The binder covered a broad surface of a Rhodobacterales trans-aconitate 2-methyltransferase, running from the N-terminal helices, with their many hydrophobic side chains, across several loops to a more polar edge. Every structure and effect described here came from computer prediction, with nothing measured.

Target: MTRKFLDNVYDHIGKGIETFYDDWADTYEAEVGENGYVTPARCARALAAHLADKAAPVLDFGCGTGLSGKALRANGLTTLDGMDLSKEMLAKARAKNLYRSLHQIAADTPLPFETGTYSAIAAIGVIGPGAAPLDLFDTLLAKLAPSGLFVLSFNDHALEDPAYAAKVTACAEAGSMRVLEQEHGPHLPARNINSTAYLLEKL

Starting binder, 84 residues: MSYFWRRKKLSREEFRALAIEALEAIEEGGDGDRVARLLDEVFEQHPEFNFALSDVFYRYVKANDEEDRALAIAFLKVLIEEYS

## Design 1

The edits were I26V, A36D and D40F. Binder I26 and A36 had no stable target partners, while D40 lay against the target's P129 and G130 and hydrogen-bonded to H157. The combination was predicted to diminish binding. D36 took over the H157 bond, but binder F51 lost its hold on target Y21, Y28 and M89, which may have cost more.

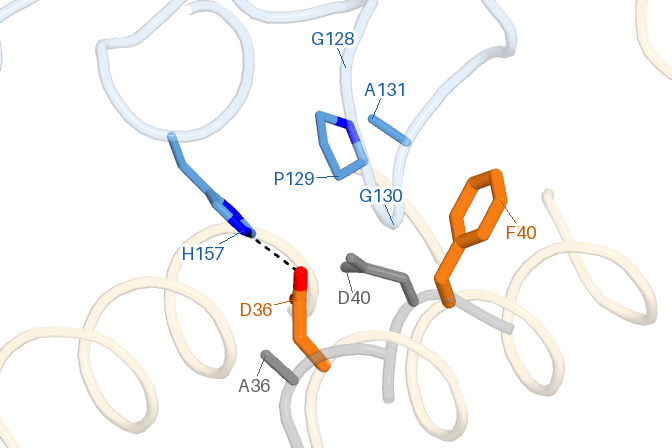
D40F and A36D near target P129, G130 and H157, with old side chains gray, new ones orange and target residues blue. Throughout, dashed lines are the polar contacts of just the one model drawn; only those that persist from model to model count as bonds in the text.

## Design 2

Y58N and E81R changed helices 3 and 4. Y58 had rested on target D156, H157, E160 and I193, hydrogen-bonding to E160; E81 only grazed the target. By the model, this design was less likely to bind. N58 kept just H157, suggesting that asparagine was too short to span the patch.

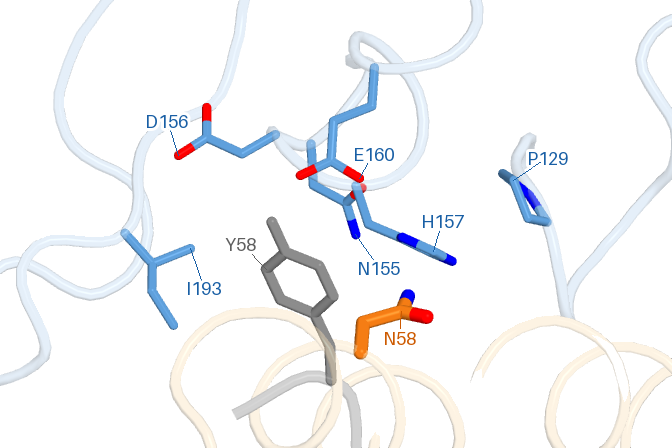
Y58N beside target D156, H157, E160 and I193.

## Design 3

S2G, D40F and V56P came together. S2 had brushed target T109 to L111, D40 sat by P129, G130 and H157, and V56 touched W24. These edits were predicted to boost binding and were kept. F40 lay on target G130, and binder A52 gained packing and a backbone hydrogen bond with target Y21. Proline may have steadied the start of helix 3. D40F also appeared in design 1, so the accompanying edits evidently mattered.

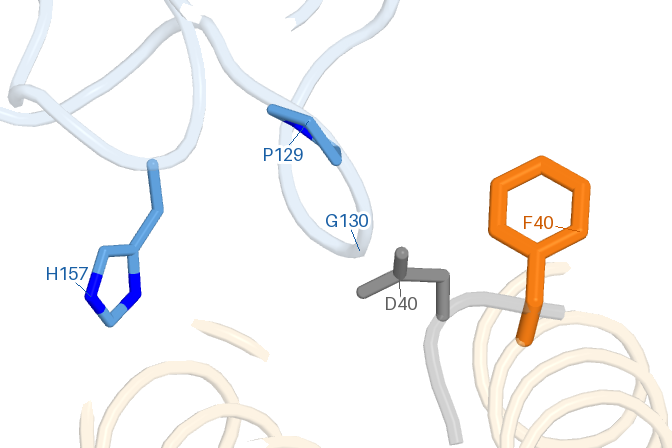
D40F beside target P129, G130 and H157.

## Design 4

Next were W5Y, F40V and F49Q. W5 had nestled against target A107 and A131 to P133, F40 against G130, and F49 against I17 and Y21. The model made this design far less likely to bind than the best design so far. It found no reliable placement, perhaps because three aromatic contacts were reduced at once.

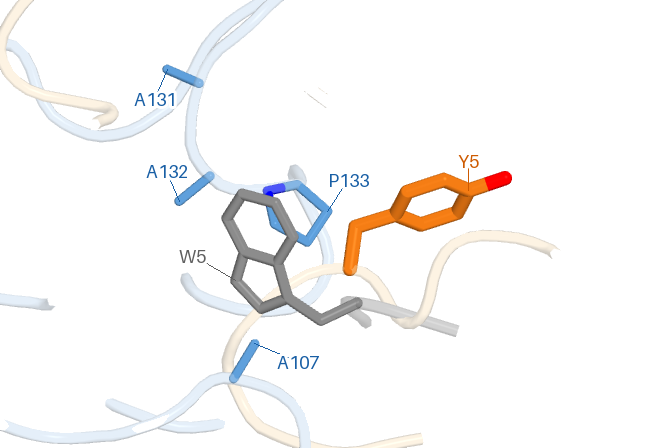
W5Y by target A107, A131, A132 and P133.

## Design 5

This design made F43L, F49Y and A70E. F43 had skimmed target G130, F49 lay on I17 and Y21, and A70 scarcely reached L6 and Y10. A boost in binding was predicted, and all three carried forward. L43 settled on target G130, Y49 kept its ring contacts while hydrogen-bonding to E18, and E70 formed a salt bridge with R3. Any of these could have helped.

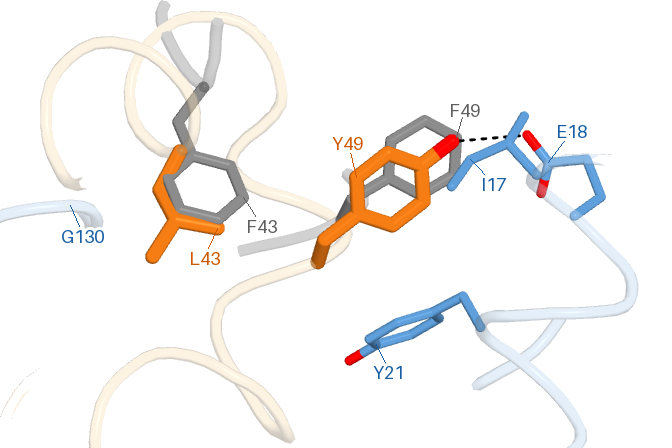
F49Y and F43L with target I17, E18, Y21 and G130.

## Design 6

E44A and A74V replaced residues touching target G130 and the I13/F20 pair, respectively. Predicted binding stayed about level, and neither was kept. A44 still reached target G130, and V74 traded I13 for V9, apparently an even exchange.

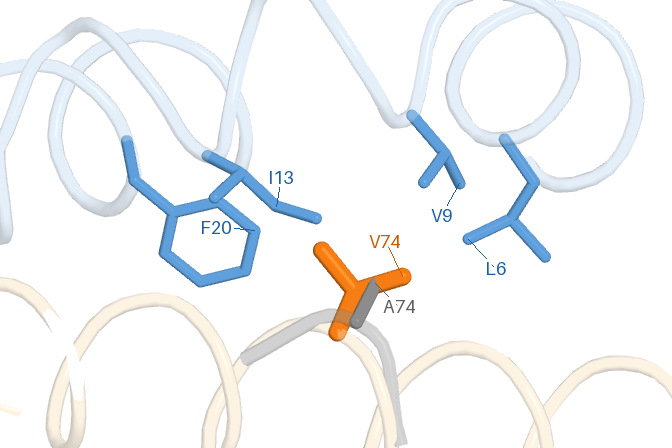
A74V among target V9, I13 and F20.

## Design 7

The edits were E48Y, E67Y and E70Q. E48 had leaned on target L85 and S86, while E67 and E70 met R3 and L6. Together they were predicted to diminish binding sharply. Neutral Q70 lost the salt bridge, and binder Y49 came off target I17 and Y21. Both lost charge pairing and a disturbed loop were plausible causes.

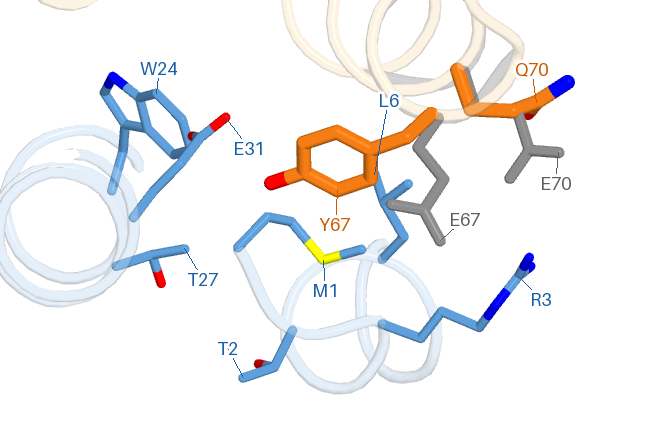
E67Y and E70Q near target M1, R3, L6 and E31.

## Design 8

E67L, V78L and L79W all fell in helix 4. E67 had touched target R3 and L6, V78 fitted among I13, G16, I17 and F20, and L79 met I17. The result was less likely to bind, by the model. L78 lost target G16 and W79 found no new partner, so extra bulk seemed to offer little. Leucine at 67 also removed a negative charge beside target R3.

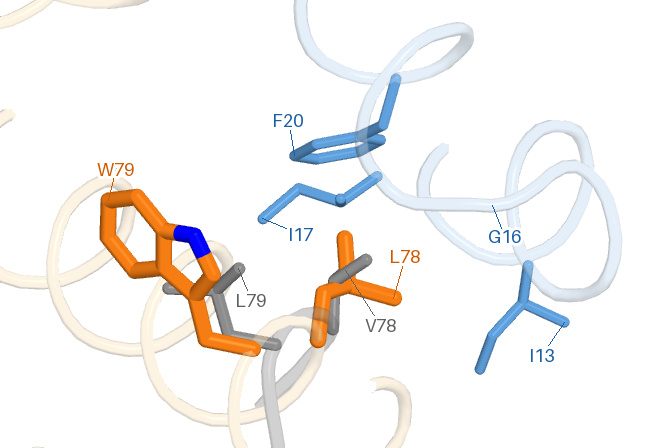
V78L and L79W against target I13, G16, I17 and F20.

## Design 9

Here the edits were P56L, D68E and E70D. P56 had rested on target Y28, D68 grazed R191, and E70 paired with R3. Binding was predicted to diminish greatly. D70 kept its salt bridge and E68 gained one with target R191, but E68 also approached negatively charged E31. That repulsion, or L56 moving from target Y28 to W24, may have hurt.

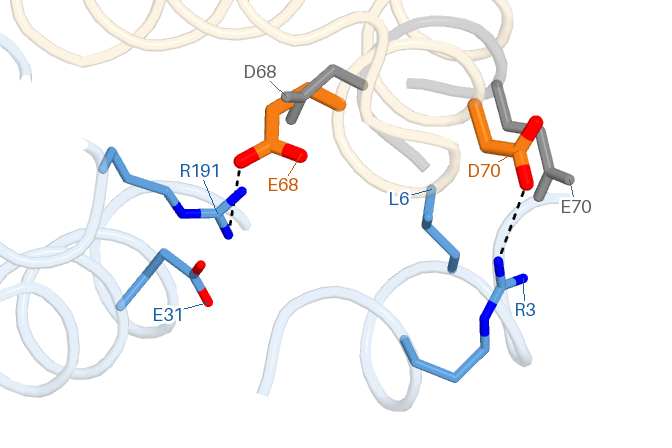
E70D and D68E with target R3, L6, E31 and R191.

## Design 10

M1V, E48I and N50Y changed loop residues that had touched target P110, L85/S86 and A131, respectively. By the model, binding became much less likely. With no dependable pose, the cause was unclear, though tyrosine may have been too bulky beside target A131.

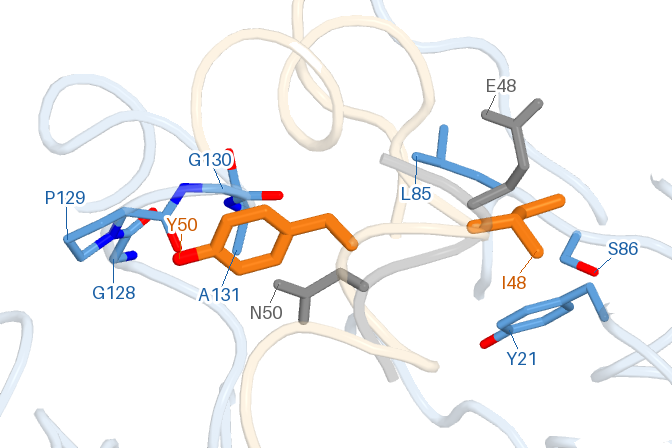
N50Y and E48I, laid onto the earlier design's pose, near target L85, S86 and A131.

## Design 11

F40Y and P56I altered residues then lying on target P129/H157 and Y28, respectively. The pair was predicted to diminish binding. Y40 added a hydrogen bond to target H157, but I56, like L56 earlier, met W24 instead of Y28. Binder A52 and D55 also lost packing, hinting that proline helped shape this stretch.

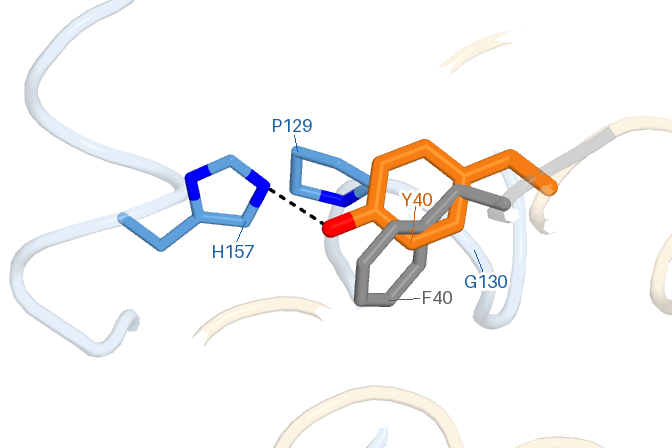
F40Y beside target P129, G130 and H157.

## Design 12

M1I and E67D came next. M1 had touched target P110, and E67 met R3 and L6. The model rated this design less likely to bind. I1 loosened from target P110 and binder Y3 lost target D108, yet D67 gained a salt bridge with R3. The contacts gave no clear explanation.

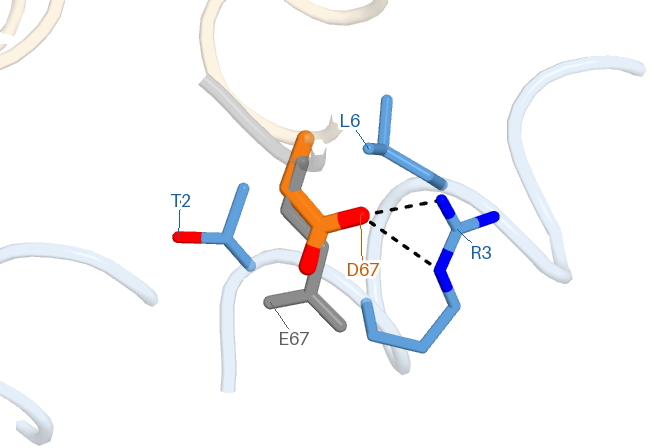
E67D near target T2, R3 and L6.

## Design 13

A63Q and D65E sat around the end of helix 3. A63 had no regular partner, while D65 formed a salt bridge with target R191. The edits were predicted to boost binding, and both were kept. E65 lost that bridge, but Q63 hydrogen-bonded to the backbone of target R191. Glutamine's reach may have provided a better attachment.

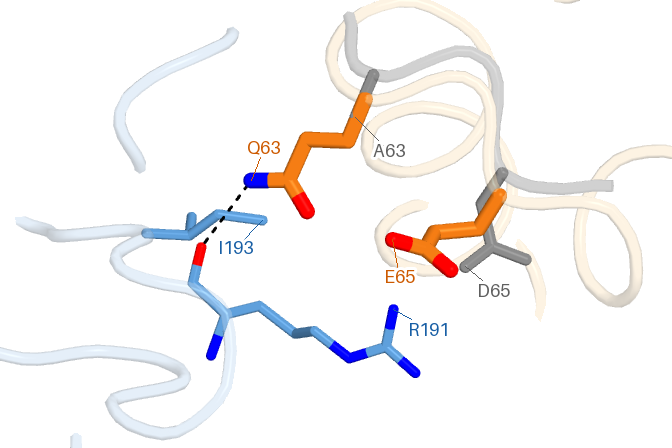
D65E and A63Q beside target R191 and I193.

## Design 14

This design combined L43P, E48H and D55E. L43 had touched target G130 and E48 touched L85, while D55 hydrogen-bonded to N155 and H187. It was far less likely to bind, by the model. The binder shifted, and E55 lost both bonds and lay on target Y28. Glutamate may have been too long, and proline may have distorted helix 2.

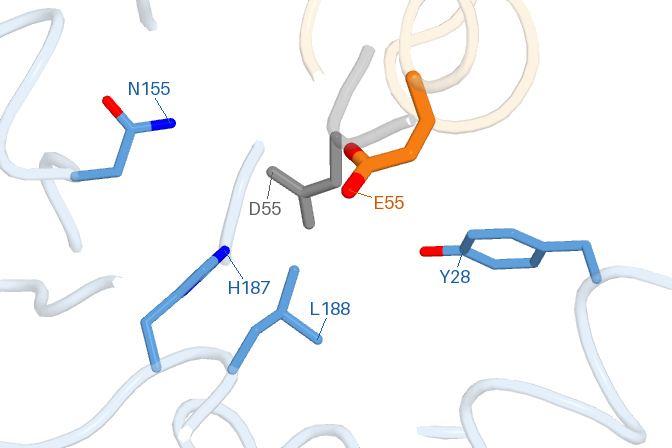
D55E with target Y28, N155, H187 and L188.

## Design 15

The edits were L53F, K62R and A74I. L53 had met target Y21 and W24, K62 paired with E160, and A74 touched I13 and F20. Predicted binding diminished. R62 kept the bridge and F53 added target F20, but binder Y49 and A52 lost their backbone bonds to target Y21. The bulkier F53 or I74 may have displaced that loop.

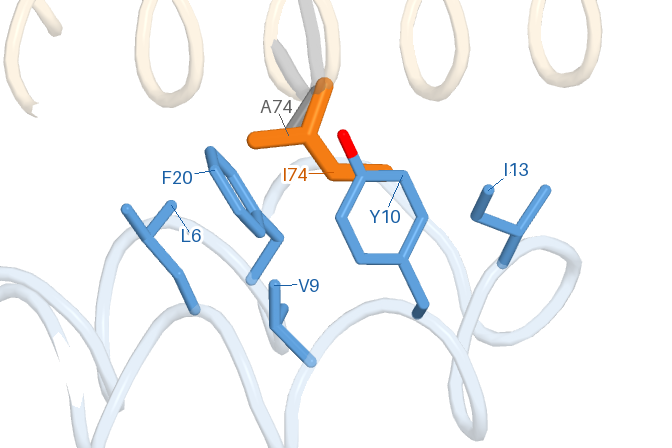
A74I among target V9, Y10, I13 and F20.

## Design 16

E48Q, L71I and E82R replaced residues touching target L85, W24 and I17, respectively. This design was less likely to bind, according to the model. I71 added target F5 and L6, and R82 kept I17, while Q48 left L85. That loss might have contributed, but no edit was isolated.

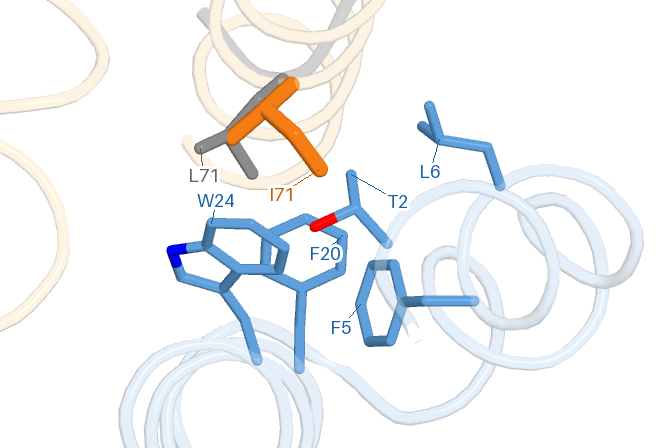
L71I near target F5, L6 and W24.

## What this target wants

The overall best was design 13, predicted to bind far better than the start, with a confidently modelled interface. It carried S2G, D40F, F43L, F49Y, V56P, A63Q, D65E and A70E.

Final binder: MGYFWRRKKLSREEFRALAIEALEAIEEGGDGDRVARLLFEVLEQHPEYNFALSDPFYRYVKQNEEEDRELAIAFLKVLIEEYS

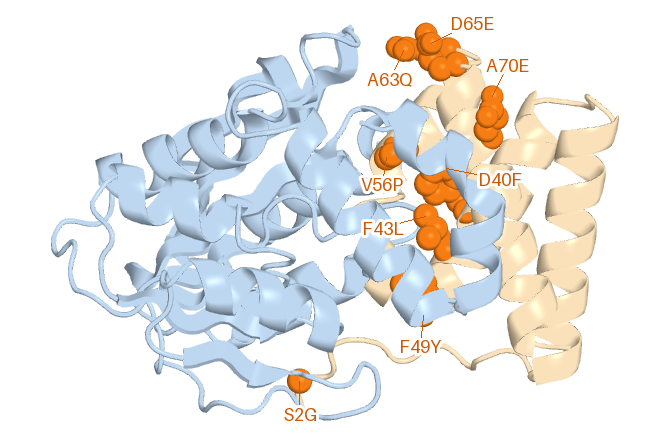
The final complex, with the target pale blue, the binder pale orange and side chains that differ from the start as orange spheres.

Because edits came in groups, individual preferences remained inferences. The predictions favored hydrophobic cover for target I13, I17, F20, Y21 and W24, supplied by binder Y49, L53, L71, F75 and V78, with a small residue at 74. They also favored the loop's backbone bonds to target Y21, proline at binder 56, and the large W5 against target A107 and P133.

Around that core, they favored matched polar partners: binder D55 for target N155 and H187, Y58 and K62 for E160, Q63 for the R191 backbone, and E70 for R3.

They argued against shrinking several aromatics together, crowding the loop or helix 4, and replacing binder E48 or E67, which was always accompanied by weaker predicted binding. A new hydrogen bond or salt bridge was often not enough when existing contacts slipped.